The target is cysteine dioxygenase from Flavobacteriales.

Target sequence: MKNTAGLQSLRQVLDDLVTKKPLSFEEICDLLFTYDYNDFNKIFPLSVTEVERGTYQRIPIYSGDVVAFIMLWGIDNCSAIHDHGNYDGRIKILKGSLTEVSYRKNSNFIEYDARTFANQGDIFAEELGGIHSIINNCEEISASLHIYRTSKLDLEGCKIFDTENRRIAILSKEATSCSWDLPENCYKEIFFI

Starting nanobody (VHH), numbered sequentially along the chain: QVQLQESGGGLVQAGGSLRLSCAASGRLASELTMGWFRQAPGKEREFVAAVTAEDGSTYYADSVKGRFTISRDNAKNTVFLQMNSLKPEDTAVYYCAGNYYSLISEDPFMYQYWGKGTQVTVSS

Co-folded model of the target and the binder:
């Protein structure tokens, strides 16, 4: 809930982030994570954004030395298993729930590590070098706020993994998401293990 | 769902003019800050110009200031890019883009909706 002053709207906060001195990654997380789904929905009409089953929509919030965006996860949507070799971040669940499935490297591929359930209001970290998949397995569109320690969200060189078919793809700069269903030019290489 | 449709591209001689249009349709399309980006072959998509929904404020990339003018017809949810004094360097696919946040950004990341693009070719 907003403080007793009740005066600093999310719109004013976003305007200040763009027009005033830069804040650190930690300061931006602390600031933006105080706002809820309804606050974001007043500026970015999340509730009327169409999200097909099995897909997601990315809604940009802020871009500077840090990037922030909201993911709207369609029912049954699952990201490809992917790594975070270039930057770390934090995620807050704004609406619904998500499941994180983490993996660790073994001798020549990856193996299941853990499963974590995240409910509305939960915040979790995406560590440098972490390998995971995010799943919306609730019966509604889920929303999460993502904040990354980078000035440019760039998937080039990121790896995605397919444990069933034992393959790894390296994404090109043309890739827009961590998915196996992208046009051919979104993959620099595909390896079978 | 919001959709953006560009028109007005084509072939033009250097020094000539073109006018691009972008019609926005869909729920809350009138609330969009809208702008133009362009991408030449082998280059990254770059900002050209934008106009806010709220007060009609405009912003231009340095490379087009004084030659290009962005304007908005709120009744038709249509944004125009008047391109004068065209140079071969202006040859690119021009994309219309839209975002609900009111402050203008040159970063393509900040734009949620994109048109399919229209080709502009400036011959020498």
């Amino acid at each position: 809930m907003k403080n007793t002053a009740g005066l600093q709207s999310l719109r004013q906060v976003l305007d200040d982030l763009v027009t005033k001195k830069p804040l650190s990654f930690e300061e931006i997380c602390d600031l933006l994570f105080t706002y809820d789904y309804n606050d974001f929905n007043k500026i970015f009409p999340l509730s009327v954004t169409e999200v097909e089953r099995g897909t997601y929509q990315r809604i940009p919030i802020y871009s500077g030395d840090v990037v922030a965006f909201i993911m709207l996860w369609g029912i049954d949507n699952c990201s490809a298993i992917h790594d975070h070799g270039n930057y770390d971040g934090r995620i807050k669940i704004l609406k619904g729930s998500l499941t994180e499935v983490s993996y660790r490297k073994n001798s020549n591929f990856i193996e299941y590590d853990a499963r974590t359930f995240a409910n509305q209001g939960d915040i979790f970290a995406e560590e440098l070098g972490g390998i995971h998949s995010i799943i919306n397995n609730c019966e509604e569109i889920s929303a999460s706020l993502h904040i990354y320690r980078t000035s440019k969200l760039d998937l080039e060189g990121c790896k995605i993994f397919d444990t069933e078919n034992r393959r790894i793809a390296i994404l090109s700069k043309e890739a827009t998401s961590c998915s196996w269903d992208l046009p051919e030019n979104c993959y620099k290489e595909i390896f079978f293990i | 769902q919001v959709q953006l449709q560009e028109s007005g591209g084509g072939l033009v001689q250097a020094g000539g003019s073109l006018r691009l249009s972008c019609a926005a349709s869909g729920r809350l399309a009138s609330e969009l800050t809208m702008g133009w980006f362009r991408q030449a072959p082998g280059k990254e998509r770059e900002f050209v110009a934008a106009v806010t929904a709220e007060d009609g404020s405009t912003y231009y990339a340095d490379s087009v200031k004084g030659r290009f003018t962005i304007s908005r017809d709120n009744a038709k949810n249509t944004v125009f890019l008047q391109m004068n004094s065209l140079k071969p360097e202006d040859t690119a696919v021009y994309y219309c883009a839209g975002n609900y946040y009111s402050l203008i950004s040159e970063d393509p990341f900040m734009y949620q909706y994109w048109g399919k693009g229209t080709q502009v070719t400036v011959s020498s």

All structures and outcomes here are computed predictions, and none has been tested experimentally.

## Round 1: positions 101 and 103

Q: What happens with leucine in place of Tyr101 and tyrosine in place of Leu103, both in the binder's CDR3?

A: The modelled interface improves, and this becomes the parent sequence. The pose shifts: position 101 gives up hydrogen bonds to target Leu14 and Asp15, and its leucine lies against the target's hydrophobic Phe44 and Ile61. Tyr103 keeps the contact with target Val18 and adds a hydrogen bond to the backbone of target Ser63. Either swap, or both, could be responsible.

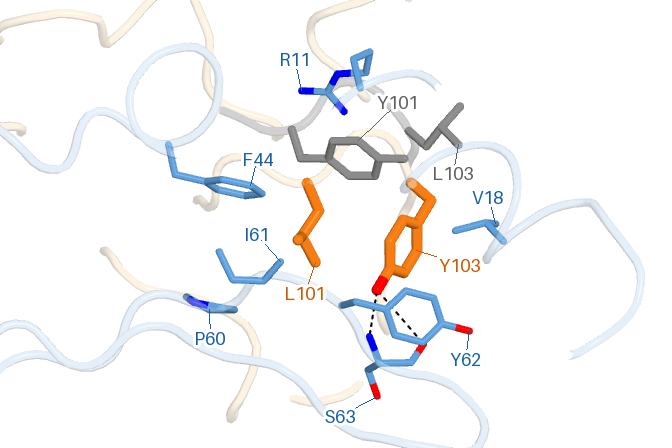
Leucine in place of Tyr101 and tyrosine in place of Leu103, with old side chains gray, new ones orange, and target residues including Val18, Phe44, Ile61 and Ser63 blue. These views use one predicted model apiece and draw its polar contacts as dashes; the discussion ignores those that don't recur across predictions.

## Round 2: positions 103 and 112

Q: What about arginine in place of Tyr103 and methionine in place of Gln112?

A: The pair is predicted to be strongly deleterious. In the parent sequence, Tyr103 meets target Val18 and Ser63, and Gln112 meets target Ile59. The variant has no reliable pose, so its contacts cannot be compared.

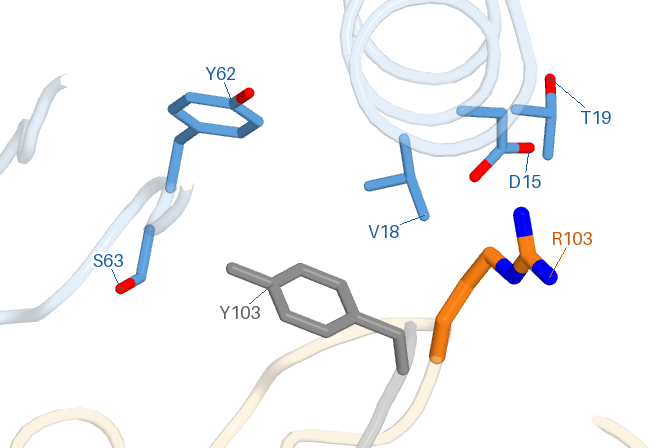
Arginine in place of Tyr103, with target Asp15, Val18 and Ser63.

## Round 3: positions 28, 102, 103 and 109

Q: How does the binder fare with phenylalanine in place of Leu28, tyrosine in place of Ser102, leucine in place of Tyr103 and tryptophan in place of Phe109?

A: It is predicted to bind much more weakly and cannot be placed with confidence. The old residues reach target Pro45, Asp15, Val18 and Leu153, respectively, so several patches are altered at once and no single swap can be blamed.

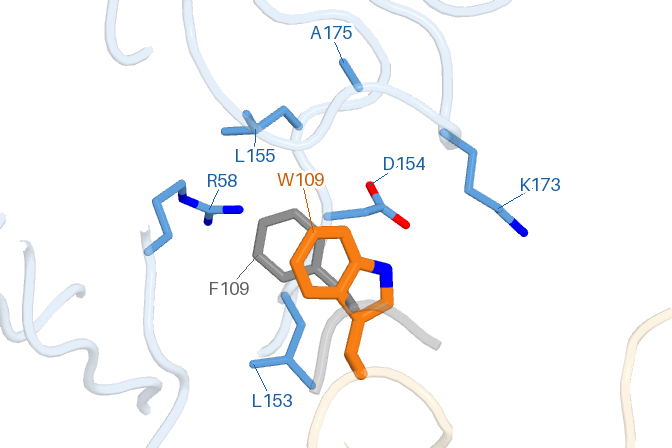
Tryptophan in place of Phe109, with target Arg58, Leu153 and Asp154.

## Round 4: position 112

Q: What does leucine in place of Gln112 do?

A: The modelled interface deteriorates sharply. Both side chains touch target Ile59, but binder Gln1, Tyr103 and Phe109 lose contacts with target Glu50, Ser63 and Arg58, respectively. A branched, nonpolar side chain here may seat the loop differently.

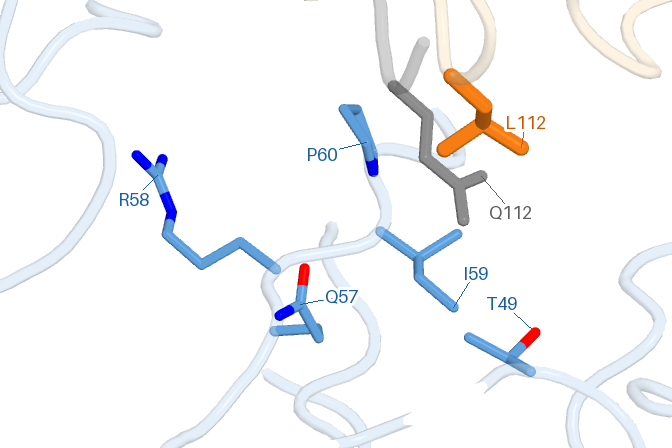
Leucine in place of Gln112, with target Ile59 and Pro60.

## Round 5: position 28

Q: What follows from tyrosine in place of Leu28, in CDR1?

A: The swap is predicted to be neutral and is not kept. The ring retains target Pro45 and also reaches Val48. However, binder Tyr103 loses its hydrogen bond and Phe109 leaves target Arg58, so gains and losses may cancel.

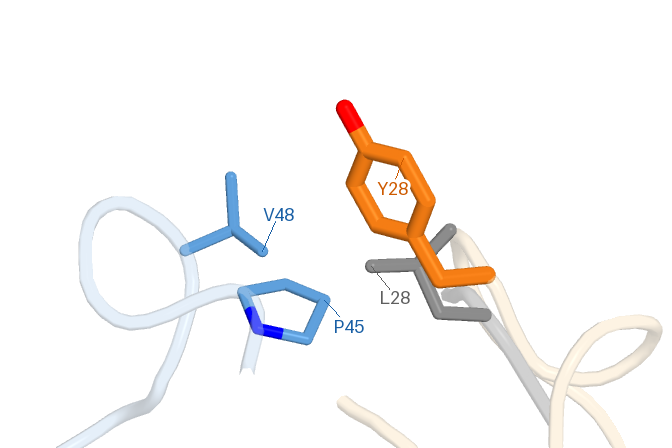
Tyrosine in place of Leu28, with target Pro45 and Val48.

## Round 6: positions 109 and 113

Q: What is the effect of leucine in place of Phe109 and histidine in place of Tyr113?

A: Together they are predicted to impair binding. Leu109 holds on to target Leu153 and Asp154 but misses Arg58, perhaps for lack of the broad ring. Position 113 loses a glancing contact with target Thr49, and binder Tyr103 loses its hydrogen bond.

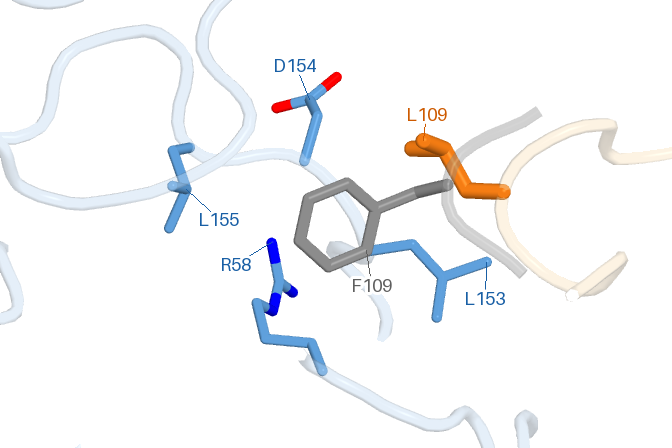
Leucine in place of Phe109, with target Arg58, Leu153 and Asp154.

## Round 7: position 28

Q: How does phenylalanine in place of Leu28 fare alone?

A: It is predicted to be beneficial and joins the parent sequence. Like tyrosine, it extends the contact from target Pro45 to Val48, but here nothing is lost elsewhere. A ring without a hydroxyl seems to suit this nonpolar patch.

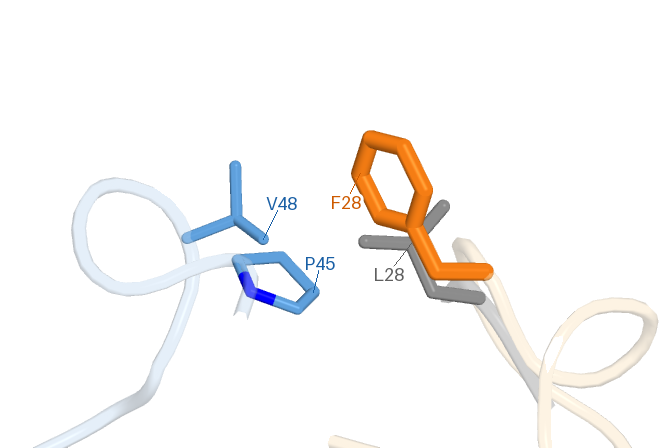
Phenylalanine in place of Leu28, with target Pro45 and Val48.

## Round 8: positions 28 and 109

Q: What comes of leucine in place of Phe28 and valine in place of Phe109?

A: The variant is predicted to bind more weakly. Leu28 falls short of target Val48, while Val109 touches target Phe69, Leu153 and Asp154 but loses Arg58. Both swaps shrink a hydrophobic side chain, and either may contribute.

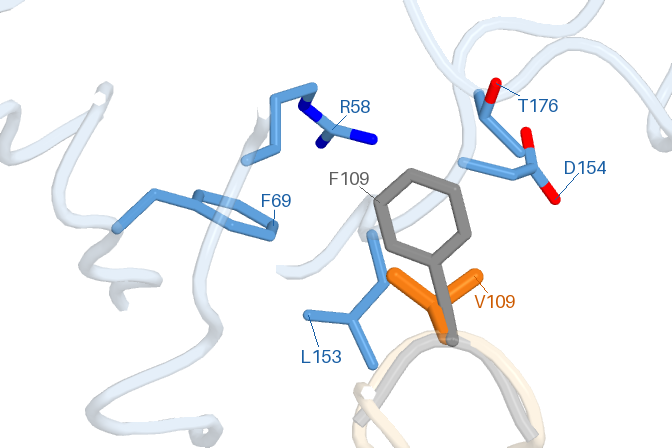
Valine in place of Phe109, with target Arg58, Phe69 and Leu153.

## Round 9: positions 33 and 102

Q: What about asparagine in place of both Thr33 and Ser102?

A: The pair is predicted to be neutral, so the parent sequence stands. Asn102 preserves serine's hydrogen bond to target Asp15, and also rests against target Leu14 and bonds to its backbone. Position 33 makes no lasting contact either way. The extra contacts bring no evident advantage.

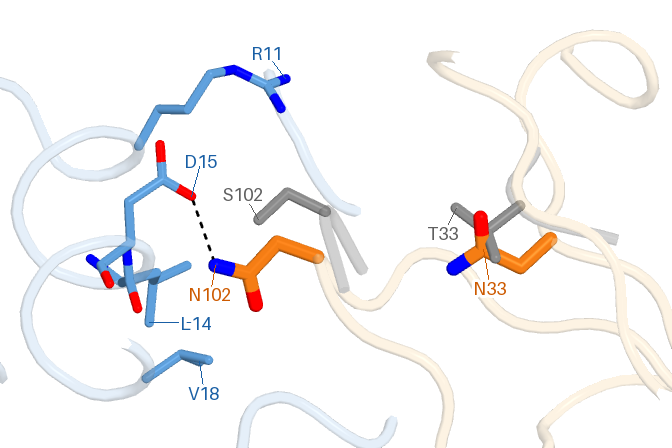
Asparagine in place of Ser102 and Thr33, with target Leu14 and Asp15.

## Round 10: positions 33, 34, 52 and 102

Q: What if asparagine in place of Thr33 and Ser102 is joined by isoleucine in place of Met34 and serine in place of Thr52?

A: This set is predicted to improve binding, and all four swaps enter the parent sequence. Asn102 again engages target Leu14 and Asp15, while binder Leu101 gains target Pro60 and Tyr103 gains target Tyr62. Only Ile34 and Ser52 distinguish this round from the previous one. Neither steadily touches the target, so one or both may act indirectly, perhaps by supporting the loops.

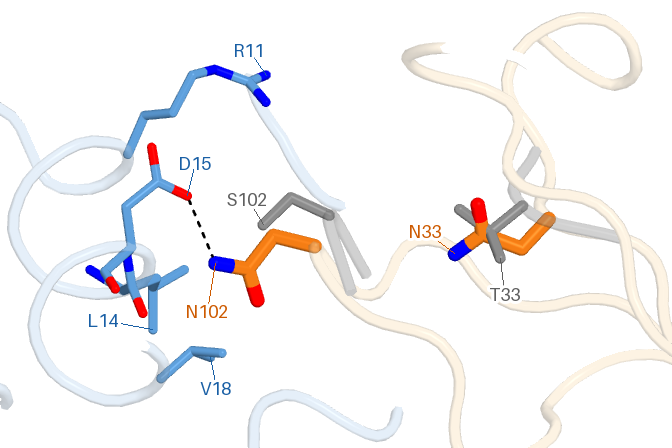
Asparagine in place of Ser102 and Thr33, with target Arg11, Leu14, Asp15 and Val18.

## Round 11: positions 28, 102, 103 and 109

Q: What happens with isoleucine in place of Phe28, aspartate in place of Asn102, isoleucine in place of Tyr103 and tyrosine in place of Phe109?

A: The combination is predicted to be highly deleterious, and no dependable pose emerges. All four old residues touch the target. Aspartate might repel target Asp15, to which Asn102 bonds, but its effect is not isolated.

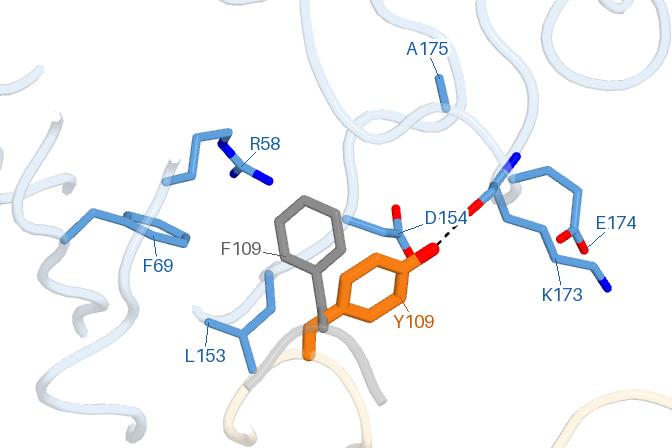
Tyrosine in place of Phe109, with target Arg58, Phe69 and Leu153.

## Round 12: position 101

Q: What does tyrosine in place of Leu101 do?

A: It is predicted to impair binding severely, leaving the pose uncertain. Leu101 fits against target Pro60 and Ile61, where a ring may be too bulky. The starting design accommodates tyrosine, but with different neighbours and a somewhat different pose, so context probably matters.

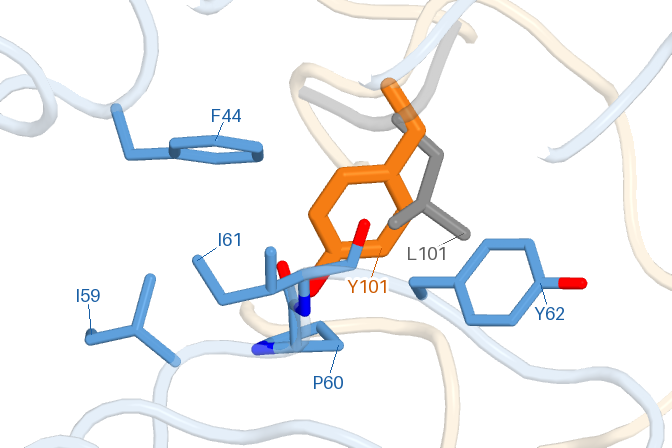
Tyrosine in place of Leu101, overlaid on the parent's pose, with target Phe44, Pro60 and Ile61.

## Round 13: positions 109 and 113

Q: How do glycine in place of Phe109 and threonine in place of Tyr113 fare?

A: The modelled interface deteriorates greatly. Phe109 lies against target Arg58, Phe69, Leu153 and Asp154, whereas glycine only grazes target Pro60 and Leu153. Position 113 loses its faint touch on target Thr49, and binder Asn102 loses its hydrogen bonds. The missing ring is a plausible cause, though the swaps are not separated.

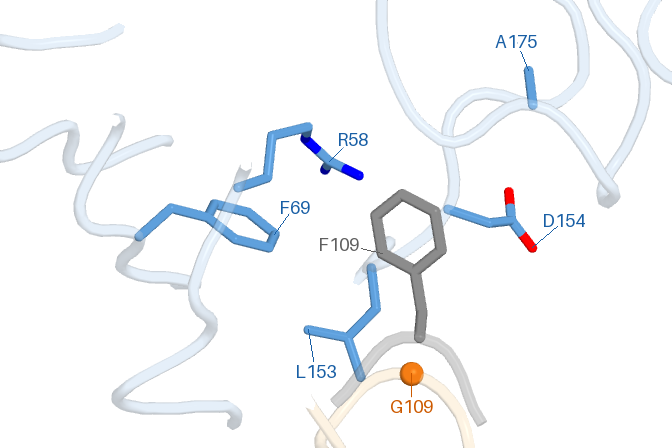
Glycine in place of Phe109, with target Arg58, Phe69, Leu153 and Asp154.

## Round 14: positions 103 and 109

Q: What follows from lysine in place of Tyr103 and serine in place of Phe109?

A: The nanobody is predicted to bind far more weakly. Lys103 keeps target Val18 but loses Tyr62 and Ser63, and Ser109 retains only target Leu153. These polar side chains probably cannot replace the packing of the rings.

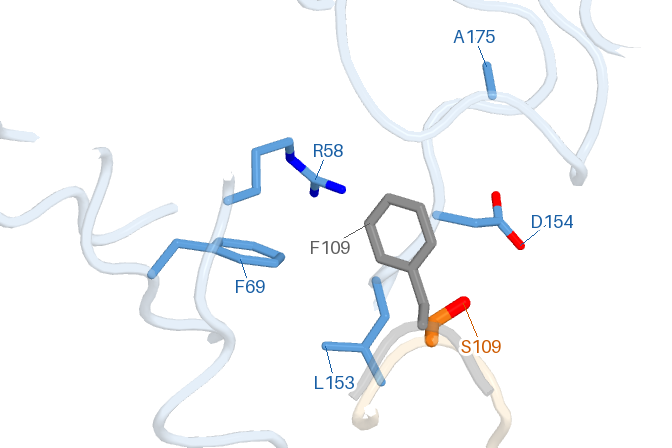
Serine in place of Phe109, with target Arg58, Phe69 and Leu153.

## Round 15: position 103

Q: What does arginine in place of Tyr103 do alone?

A: This swap is predicted to be strongly deleterious. Arginine keeps target Val18 and forms a salt bridge with Asp15, but gives up target Tyr62 and the Ser63 hydrogen bond. Binder Asn102 also loses its bond to target Leu14. The charge pair apparently cannot make up for these losses.

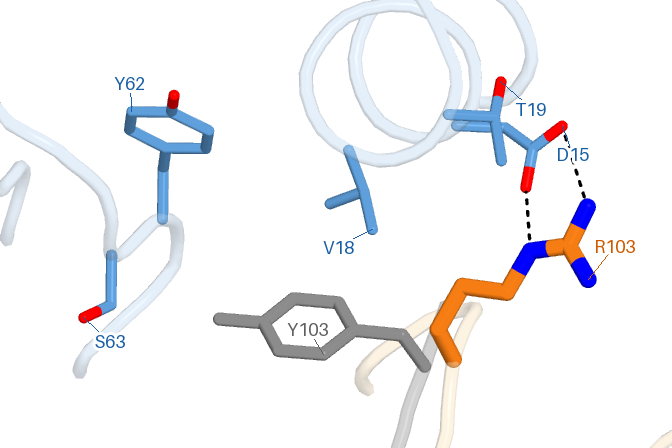
Arginine in place of Tyr103, with target Asp15, Val18, Tyr62 and Ser63.

## Round 16: positions 100, 102, 103 and 107

Q: What comes of phenylalanine in place of Tyr100, histidine in place of Asn102, alanine in place of Tyr103 and leucine in place of Asp107?

A: The modelled interface deteriorates severely, and the binder adopts a different pose. Position 100 leaves target Phe44 and Pro45, and the salt bridge from Asp107 to target Lys152 disappears. His102 now meets target Asp122, Ala103 meets target Ala118, and Leu107 meets target Ser102 and Ala114. Too many anchors may have gone at once.

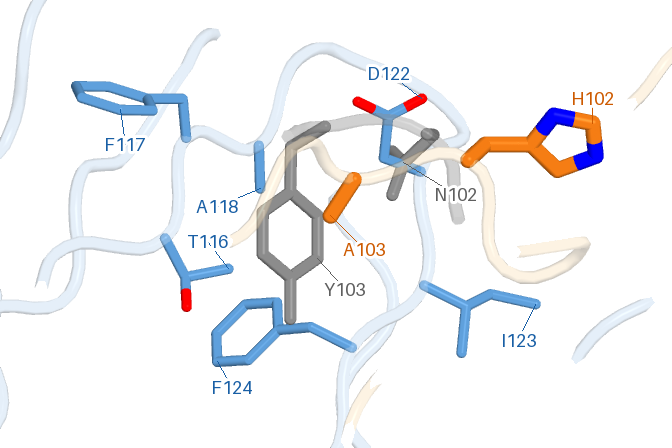
Alanine in place of Tyr103 and histidine in place of Asn102, with the old binder overlaid on the new pose near target Ala118 and Asp122.

## Round 17: position 100

Q: What is the effect of isoleucine in place of Tyr100?

A: It is predicted to impair binding greatly. Isoleucine still touches target Phe44 and Pro45, while binder Gln1 and Gln112 lose packing against target Glu50 and Pro60, respectively. These modest changes do not explain so large an effect.

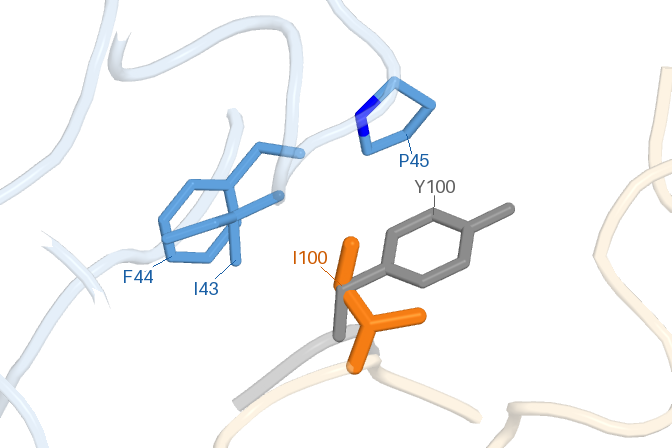
Isoleucine in place of Tyr100, with target Ile43, Phe44 and Pro45.

## What the predictions favor

The best design comes from round 10 and includes the swaps from rounds 1 and 7. Its interface is modelled with confidence, and it is predicted to bind much more tightly than the start.

Final sequence: QVQLQESGGGLVQAGGSLRLSCAASGRFASELNIGWFRQAPGKEREFVAAVSAEDGSTYYADSVKGRFTISRDNAKNTVFLQMNSLKPEDTAVYYCAGNYLNYISEDPFMYQYWGKGTQVTVSS

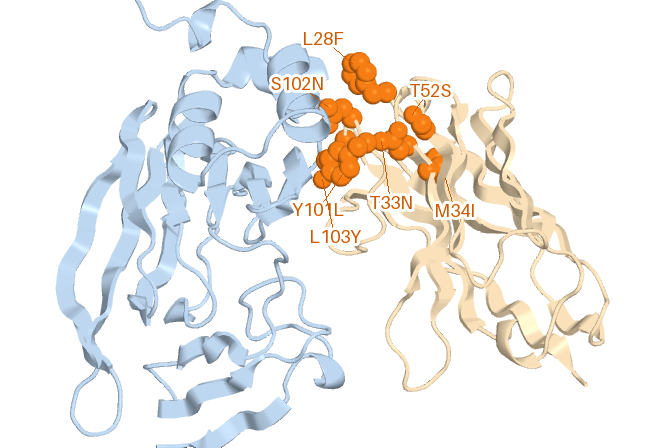
The final complex, with the target pale blue, the binder pale orange, and side chains that differ from the start as orange spheres.

The predictions favor a largely hydrophobic interface carried by CDR3. They prefer aromatic residues at three of its positions: Tyr100 against target Phe44 and Pro45; Tyr103 against target Val18 and Tyr62, bonding to the Ser63 backbone; and Phe109 among target Arg58, Phe69, Leu153 and Asp154. In CDR1, Phe28 adds a nonpolar ring over target Pro45 and Val48.

Around target Pro60, the favored binder residues are an aliphatic Leu101 and a polar Gln112, alongside Met110, which is never varied. Position 102 suits a small hydrogen-bonding side chain facing target Asp15.

The predictions argue against isoleucine at binder position 100, arginine at 103, leucine at 112 and, in this pose, tyrosine at 101. Every variant that replaces Phe109 also fares worse, though always with other swaps present. A new contact, even a salt bridge, is not expected to help if it costs the existing ring packing and backbone hydrogen bonds.